# Designing an antibody Fv against the regulator GbsR

The surface this antibody covers is built from several helices and the loops beside them, with hydrophobic side chains lying among serines and charged residues. It belongs to GbsR, a MarR-family DNA-binding transcriptional regulator from Actinomycetes.

Target sequence: MDEQLLDWVERVSAFLTEQYGQPPIAGRILGWLMICDPPEQSAAQIAGAIAASRASLTSNMRLLVGAGLVSKRTRRGERTTYFRMEDDAWERVIRARIASLASFRQLTKAGLDLAGRADPARLRDADRAFAWMAEVFEQAKGPGDA

Starting Fv: VH: QVQLQESGPGLVKPSETLSLTCTVSGFSVELFPLHWVRQAPGKGLEWLGVISAEMFSYYNTPFTSRLTISVDTSKNQFSLKLSSVTAADTAVYYCARLNKGIFDHWGQGTLVTVSS VL: EIVLTQSPDFQSVTPKEKVTITCRASQSIGKFLHWYQQKPDQSPKLLIKHASTRESGIPSRFSGSGSGTDFTLTINSLEAEDAATYYCQQYLSYPYTFGQGTKLEIK

Numbering runs sequentially along each chain, without an antibody numbering scheme. Antibody residues are marked heavy or light, and all others are the target's. Every structure and change in binding described here is computed from predicted interfaces, not measured.

Step 1. What does light S93N, a larger polar side chain in CDR-L3, do to the starting design? Result: The variant is far less likely to bind, by the model. Light Ser93 rests against Ile25 and hydrogen-bonds to Asn60. With asparagine, the model cannot place the antibody reliably, so crowding is only a possible explanation. Serine stays.

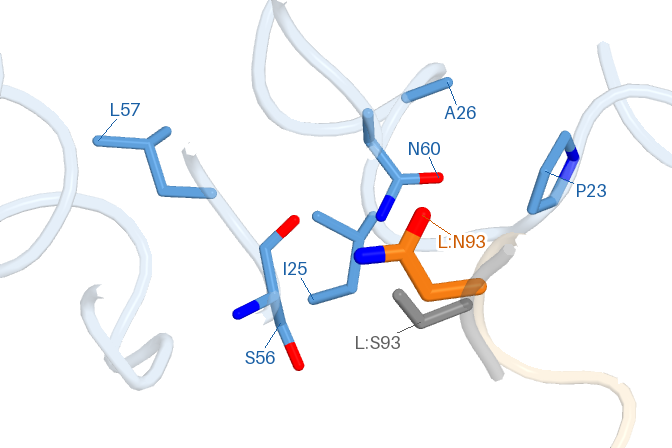
Light S93N is laid onto the earlier pose near Ile25, Ser56 and Asn60, with the old side chain gray, the new one orange and target residues blue. Throughout, dashed lines are the polar contacts of just the one model drawn; the discussion ignores those that don't recur across predictions.

Step 2. How does a nonpolar substitution at the same position, light S93V, compare? Result: It is predicted to be severely damaging, and again no trustworthy structure emerges. Valine lacks a hydroxyl to offer Asn60. Since both replacements are bulkier than serine, the site probably has little spare room.

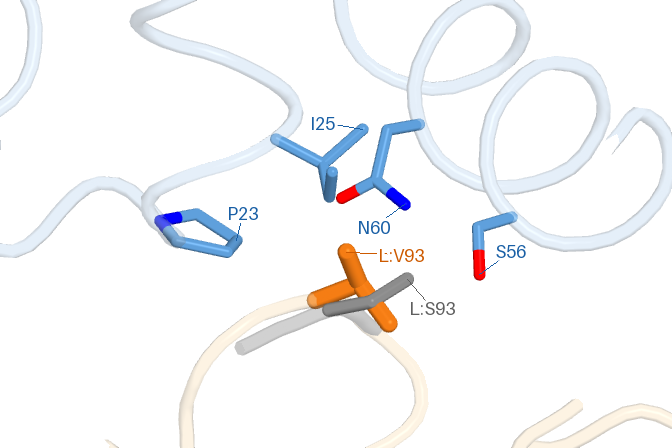
Light S93V is overlaid on the earlier pose beside Pro23, Ile25, Ser56 and Asn60.

Step 3. What happens when heavy E30A trims a CDR-H1 glutamate to alanine? Result: The modelled interaction gets stronger. The hydrogen bond to Ser103 and packing against Ser100 go, while the backbone bond to Ser100 remains. Elsewhere, heavy Ser28 meets Phe104, heavy Asn76 meets Leu107, and heavy Thr73 hydrogen-bonds to Gln106. Removing the long, charged side chain may let this region settle against the helix. E30A is carried forward.

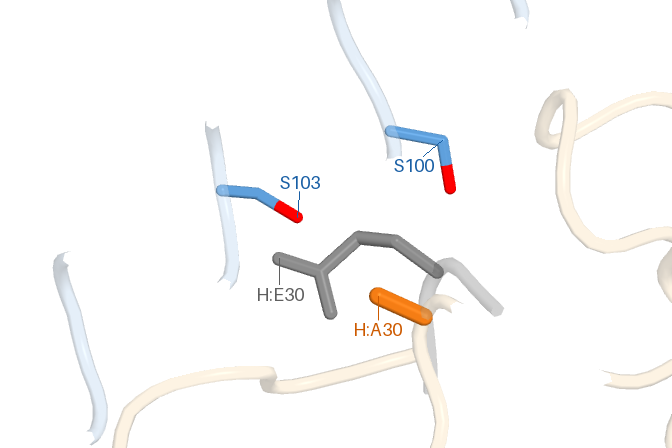
Heavy E30A is shown with Ser100 and Ser103.

Step 4. Does stiffening that position with heavy A30P matter? Result: Predicted binding is about level with the best design so far. Proline keeps the backbone bond to Ser100 and packs against it, but the Phe104 and Leu107 contacts disappear, as does heavy Ala53's backbone bond to Ser100. These changes may offset each other, and alanine is retained.

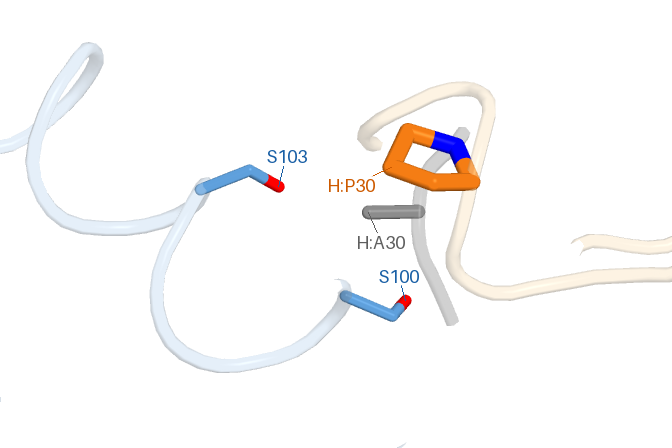
Heavy A30P appears beside Ser100 and Ser103.

Step 5. What comes of heavy F56G/light F32Y, which removes a ring from CDR-H2 and adds a hydroxyl in CDR-L1? Result: This is a better predicted binder. Light Tyr32 keeps the ring contact with Pro24 and adds a hydrogen bond to Glu10, though that bond does not persist in later models. Heavy Gly56 gives up the contact with Ala67, while neighbouring heavy Met55 reaches Gln22 and Leu69, perhaps because glycine frees the loop. Contacts with Phe104 and Ala96 lapse. Neither substitution can be credited alone, and both are kept.

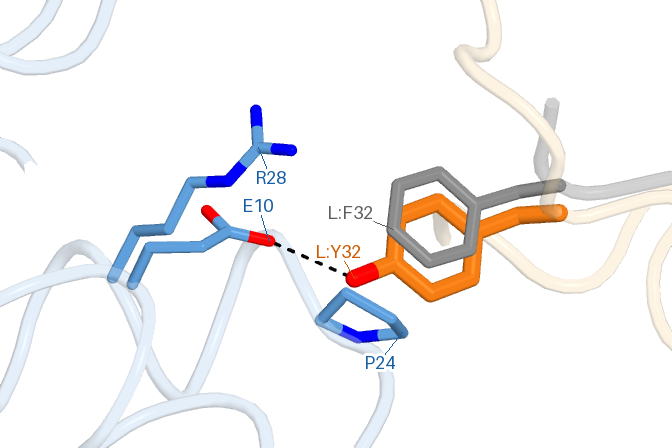
Light F32Y is shown with Glu10, Pro24 and Arg28.

Step 6. How does the design respond to heavy M55F, an aromatic ring in place of a flexible CDR-H2 side chain? Result: The substitution is predicted to be advantageous. Methionine touches Gln22, Leu63 and Leu69, whereas phenylalanine nestles among Tyr20, Gln22, Leu30, Leu64 and Leu69. The broad ring seems to fill this largely hydrophobic pocket more fully. Heavy Glu54 also gains packing against Val93 and Ala96, and heavy Pro33 against Gly21. This becomes the best design so far.

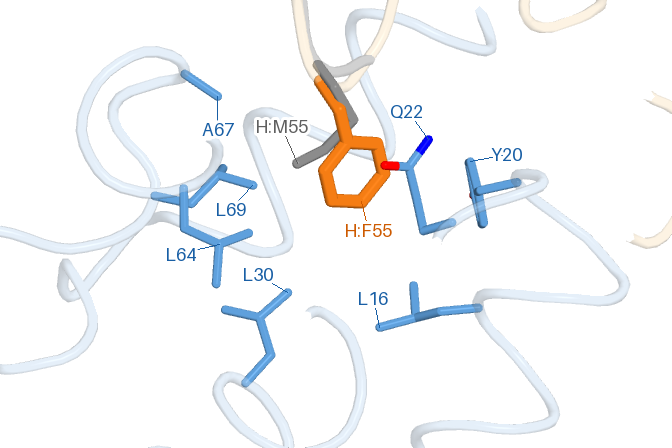
Heavy M55F is drawn among Tyr20, Gln22, Leu30, Leu64 and Leu69.

Step 7. What if heavy P33N puts an amide into CDR-H1? Result: The modelled interaction is essentially unchanged. Proline's packing against Gly21 gives way to hydrogen bonds with the backbone of Tyr20 and Gly21. Such bonds may only repay the cost of taking polar groups out of water. Proline stays.

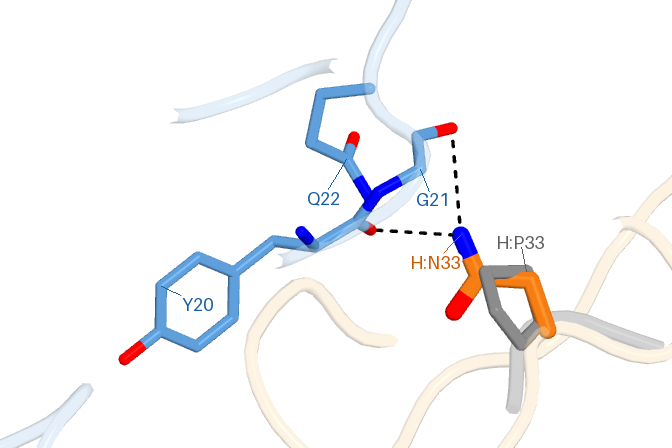
Heavy P33N sits beside Tyr20, Gly21 and Gln22.

Step 8. What is the effect of changing both CDR3 loops with heavy G101T/light Y91V? Result: The pair is predicted to be tolerated, with no gain. Heavy position 101 only grazes Thr17 before and after, and light position 91 remains at the fringe of Pro23 and Pro24. Such marginal contacts probably contribute little, and neither substitution is adopted.

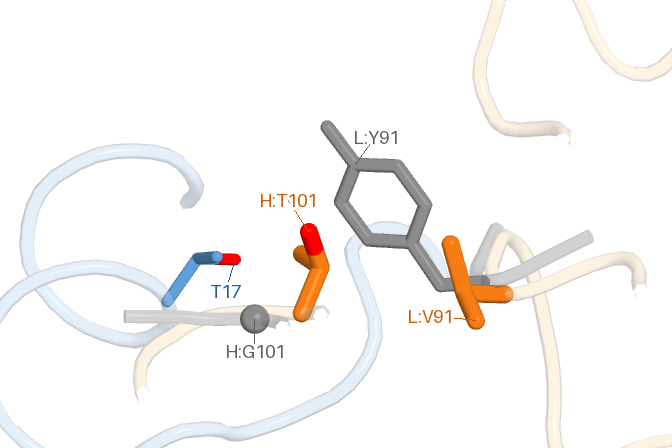
Heavy G101T/light Y91V is shown with Thr17.

Step 9. How does heavy Y58K/light Y32D fare, with charges replacing tyrosines in CDR-H2 and CDR-L1? Result: It is a poorer predicted binder. Heavy Lys58 still hydrogen-bonds to Ser59 but loses the ring's packing against Arg62 and Leu63, and heavy Tyr59 loses its backbone bond to Arg62. Light Asp32 hardly reaches Pro24, where tyrosine made firm contact. Lost packing at either site could be responsible, and both tyrosines remain.

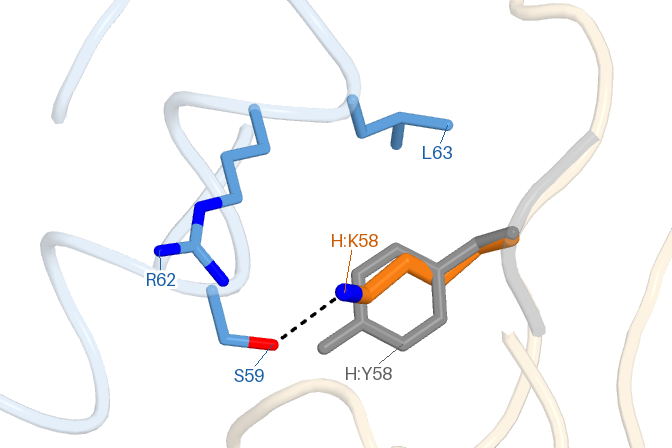
Heavy Y58K is drawn with Ser59, Arg62 and Leu63.

Step 10. What about heavy E54D/Y58L, a shorter acid and an aliphatic side chain in CDR-H2? Result: The design is about as likely to bind, by the model. Heavy Asp54 no longer touches Val93 or Ala96, but keeps the Tyr20 contact and the Arg97 salt bridge, adding a bond to that arginine's backbone. Heavy Leu58 loses tyrosine's hydrogen bonds yet still lies against Arg62 and Leu63. The preserved charge and packing may be enough, but the pair is not carried forward.

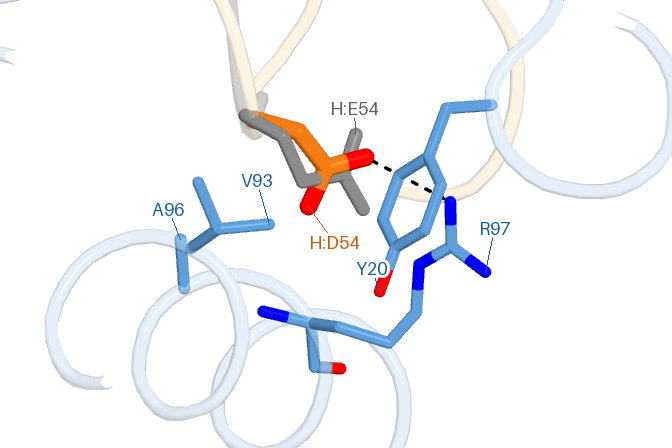
Heavy E54D appears with Tyr20, Val93, Ala96 and Arg97.

Step 11. Where does heavy E54A/light Y32L lead, with nonpolar side chains at both positions? Result: The modelled interaction gets weaker. Heavy Ala54 touches Tyr20 and Val93 but cannot form the Arg97 salt bridge. Light Leu32 still meets Pro24, although light Leu92 no longer does. The missing charge is a plausible cause, but the paired change cannot prove it. Both are set aside.

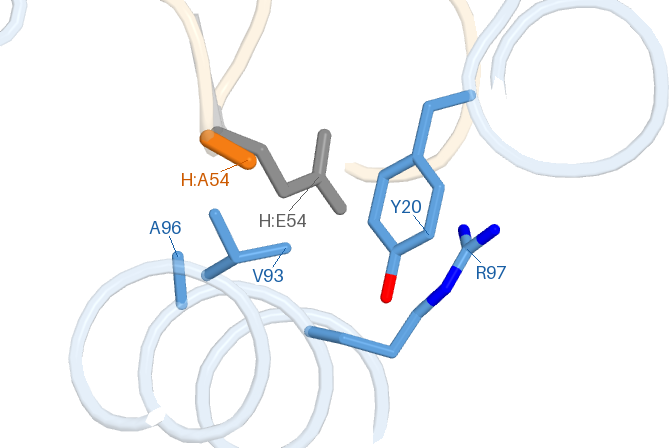
Heavy E54A is shown near Tyr20, Val93, Ala96 and Arg97.

Step 12. What does CDR-H2 make of heavy A53M/F55D? Result: The combination is predicted to be damaging. Heavy Met53 packs against Ser100, which alanine only brushes. Heavy Asp55 hydrogen-bonds to Gln22 and touches Leu63, but abandons Tyr20, Leu30, Leu64 and Leu69. A small charged group probably suits this pocket poorly, though the methionine may share the blame. Neither is kept.

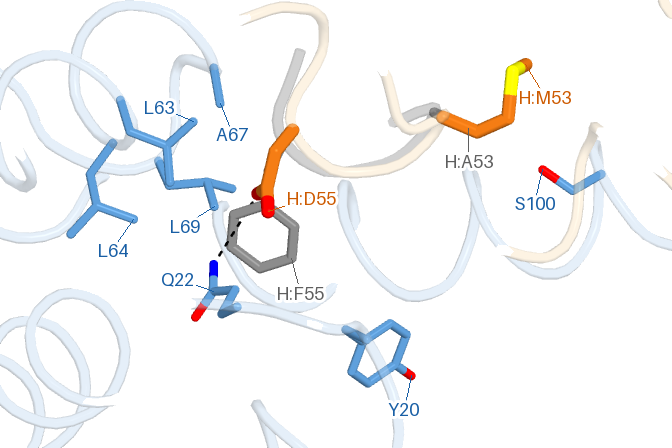
Heavy A53M/F55D is drawn with Tyr20, Gln22, Leu63, Leu64, Leu69 and Ser100.

Step 13. How does another pair of tyrosine replacements, heavy Y58L/light Y32H, behave? Result: Predicted binding holds roughly steady. Heavy Leu58 again covers Arg62 and Leu63 without tyrosine's hydrogen bonds, and light His32 keeps a ring against Pro24. Read alongside step 9, this suggests that packing matters more here than the hydroxyls do. The best design so far stands.

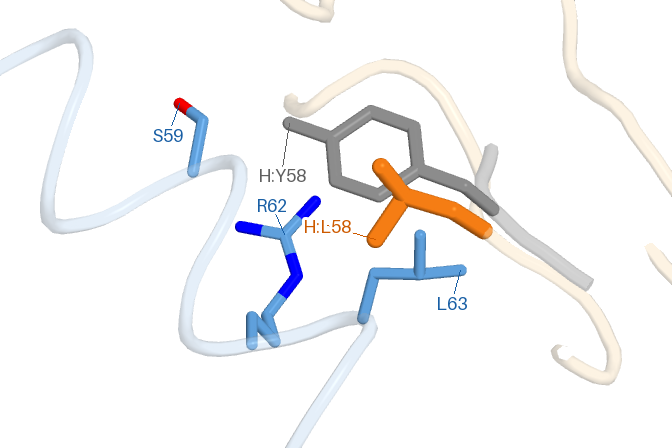
Heavy Y58L lies beside Ser59, Arg62 and Leu63.

Step 14. What follows from heavy Y59D/light Y94R, which brings charges into CDR-H2 and CDR-L3? Result: The variant is a much poorer predicted binder. Heavy Asp59 retains the backbone bond to Arg62. Light Arg94 still contacts Pro23 and Leu63, while its backbone bond shifts from Asn60 to Ser59. These modest differences do not explain so large a drop, though burying a charge might contribute. Both tyrosines stay.

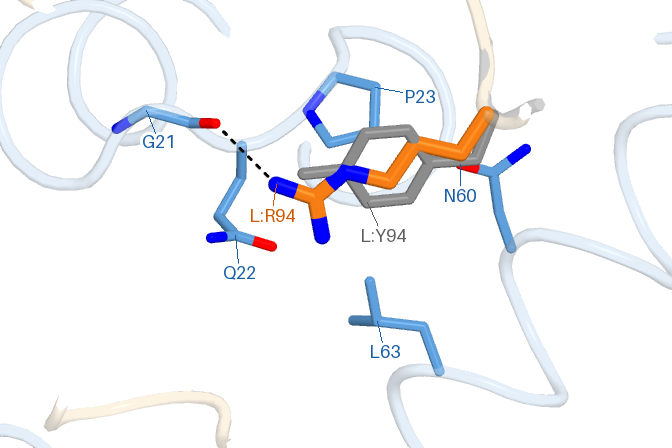
Light Y94R is shown among Gly21, Gln22, Pro23, Asn60 and Leu63.

Step 15. Does an acid in CDR-L3, light L92E, shift the balance? Result: It is predicted to be tolerated, without advantage. Glutamate preserves the packing and backbone bond with Ile25 and forms a salt bridge with Arg28. However, it leaves Pro24, and light Ser93 loses touch with Ile25. The new bridge may merely compensate for lost packing, and leucine is retained.

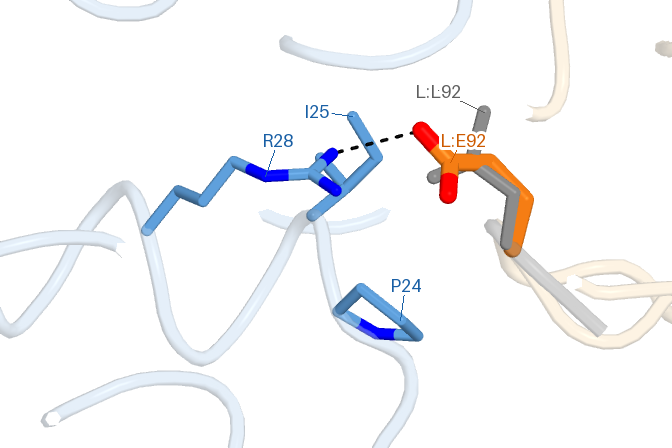
Light L92E appears with Pro24, Ile25 and Arg28.

Step 16. What happens when heavy K100N removes a positive charge from CDR-H3? Result: The modelled interaction stays about the same. Asparagine still rests against Glu18 but cannot make lysine's salt bridge, suggesting that this bridge adds little. Lysine stays.

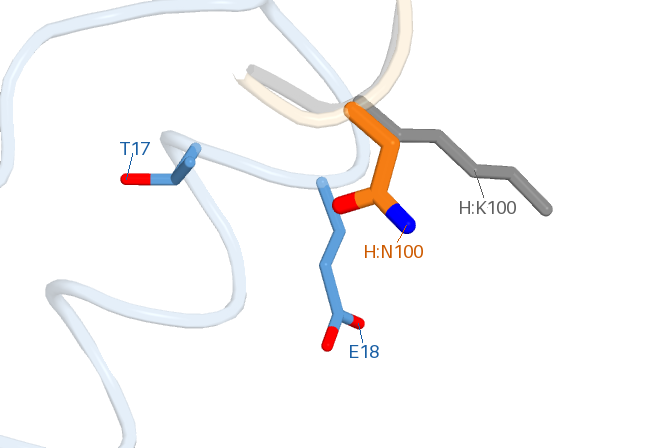
Heavy K100N is drawn beside Thr17 and Glu18.

The best design overall is that of step 6, carrying heavy E30A/M55F/F56G and light F32Y. It is a far better predicted binder than the start, and its interface is modelled with confidence.

Final Fv: VH: QVQLQESGPGLVKPSETLSLTCTVSGFSVALFPLHWVRQAPGKGLEWLGVISAEFGSYYNTPFTSRLTISVDTSKNQFSLKLSSVTAADTAVYYCARLNKGIFDHWGQGTLVTVSS VL: EIVLTQSPDFQSVTPKEKVTITCRASQSIGKYLHWYQQKPDQSPKLLIKHASTRESGIPSRFSGSGSGTDFTLTINSLEAEDAATYYCQQYLSYPYTFGQGTKLEIK

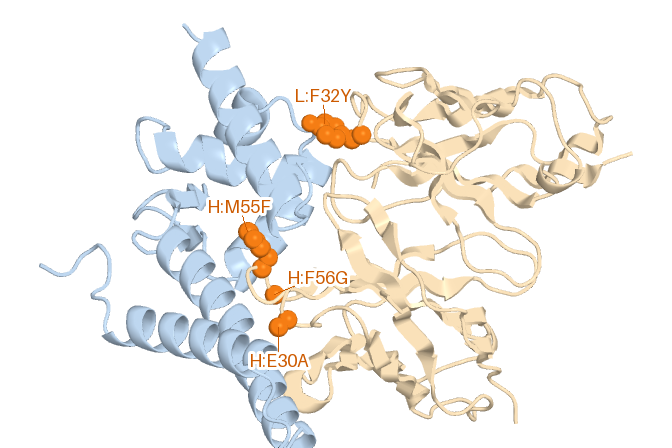
The whole final complex shows the target in pale blue and the antibody in pale orange, with side chains that differ from the start as orange spheres.

Against GbsR, the predictions favor an interface carried by CDR-H2 and CDR-L3. The clearest preferences are an aromatic ring at heavy 55 for the pocket around Tyr20, Leu30, Leu64 and Leu69, a small serine at light 93 beside Ile25 and Asn60, and a compact, uncharged residue at heavy 30 against Ser100. Paired substitutions suggest, less firmly, an acid at heavy 54 facing Arg97, glycine at heavy 56, tyrosine or leucine at heavy 58 over Arg62 and Leu63, a ring at light 32 against Pro24, and tyrosines at heavy 59 and light 94. The models argue against enlarging light 93 or replacing well-packed aromatic rings with charges, and an added hydrogen bond or salt bridge brings no predicted gain in the variants that trade packing for it.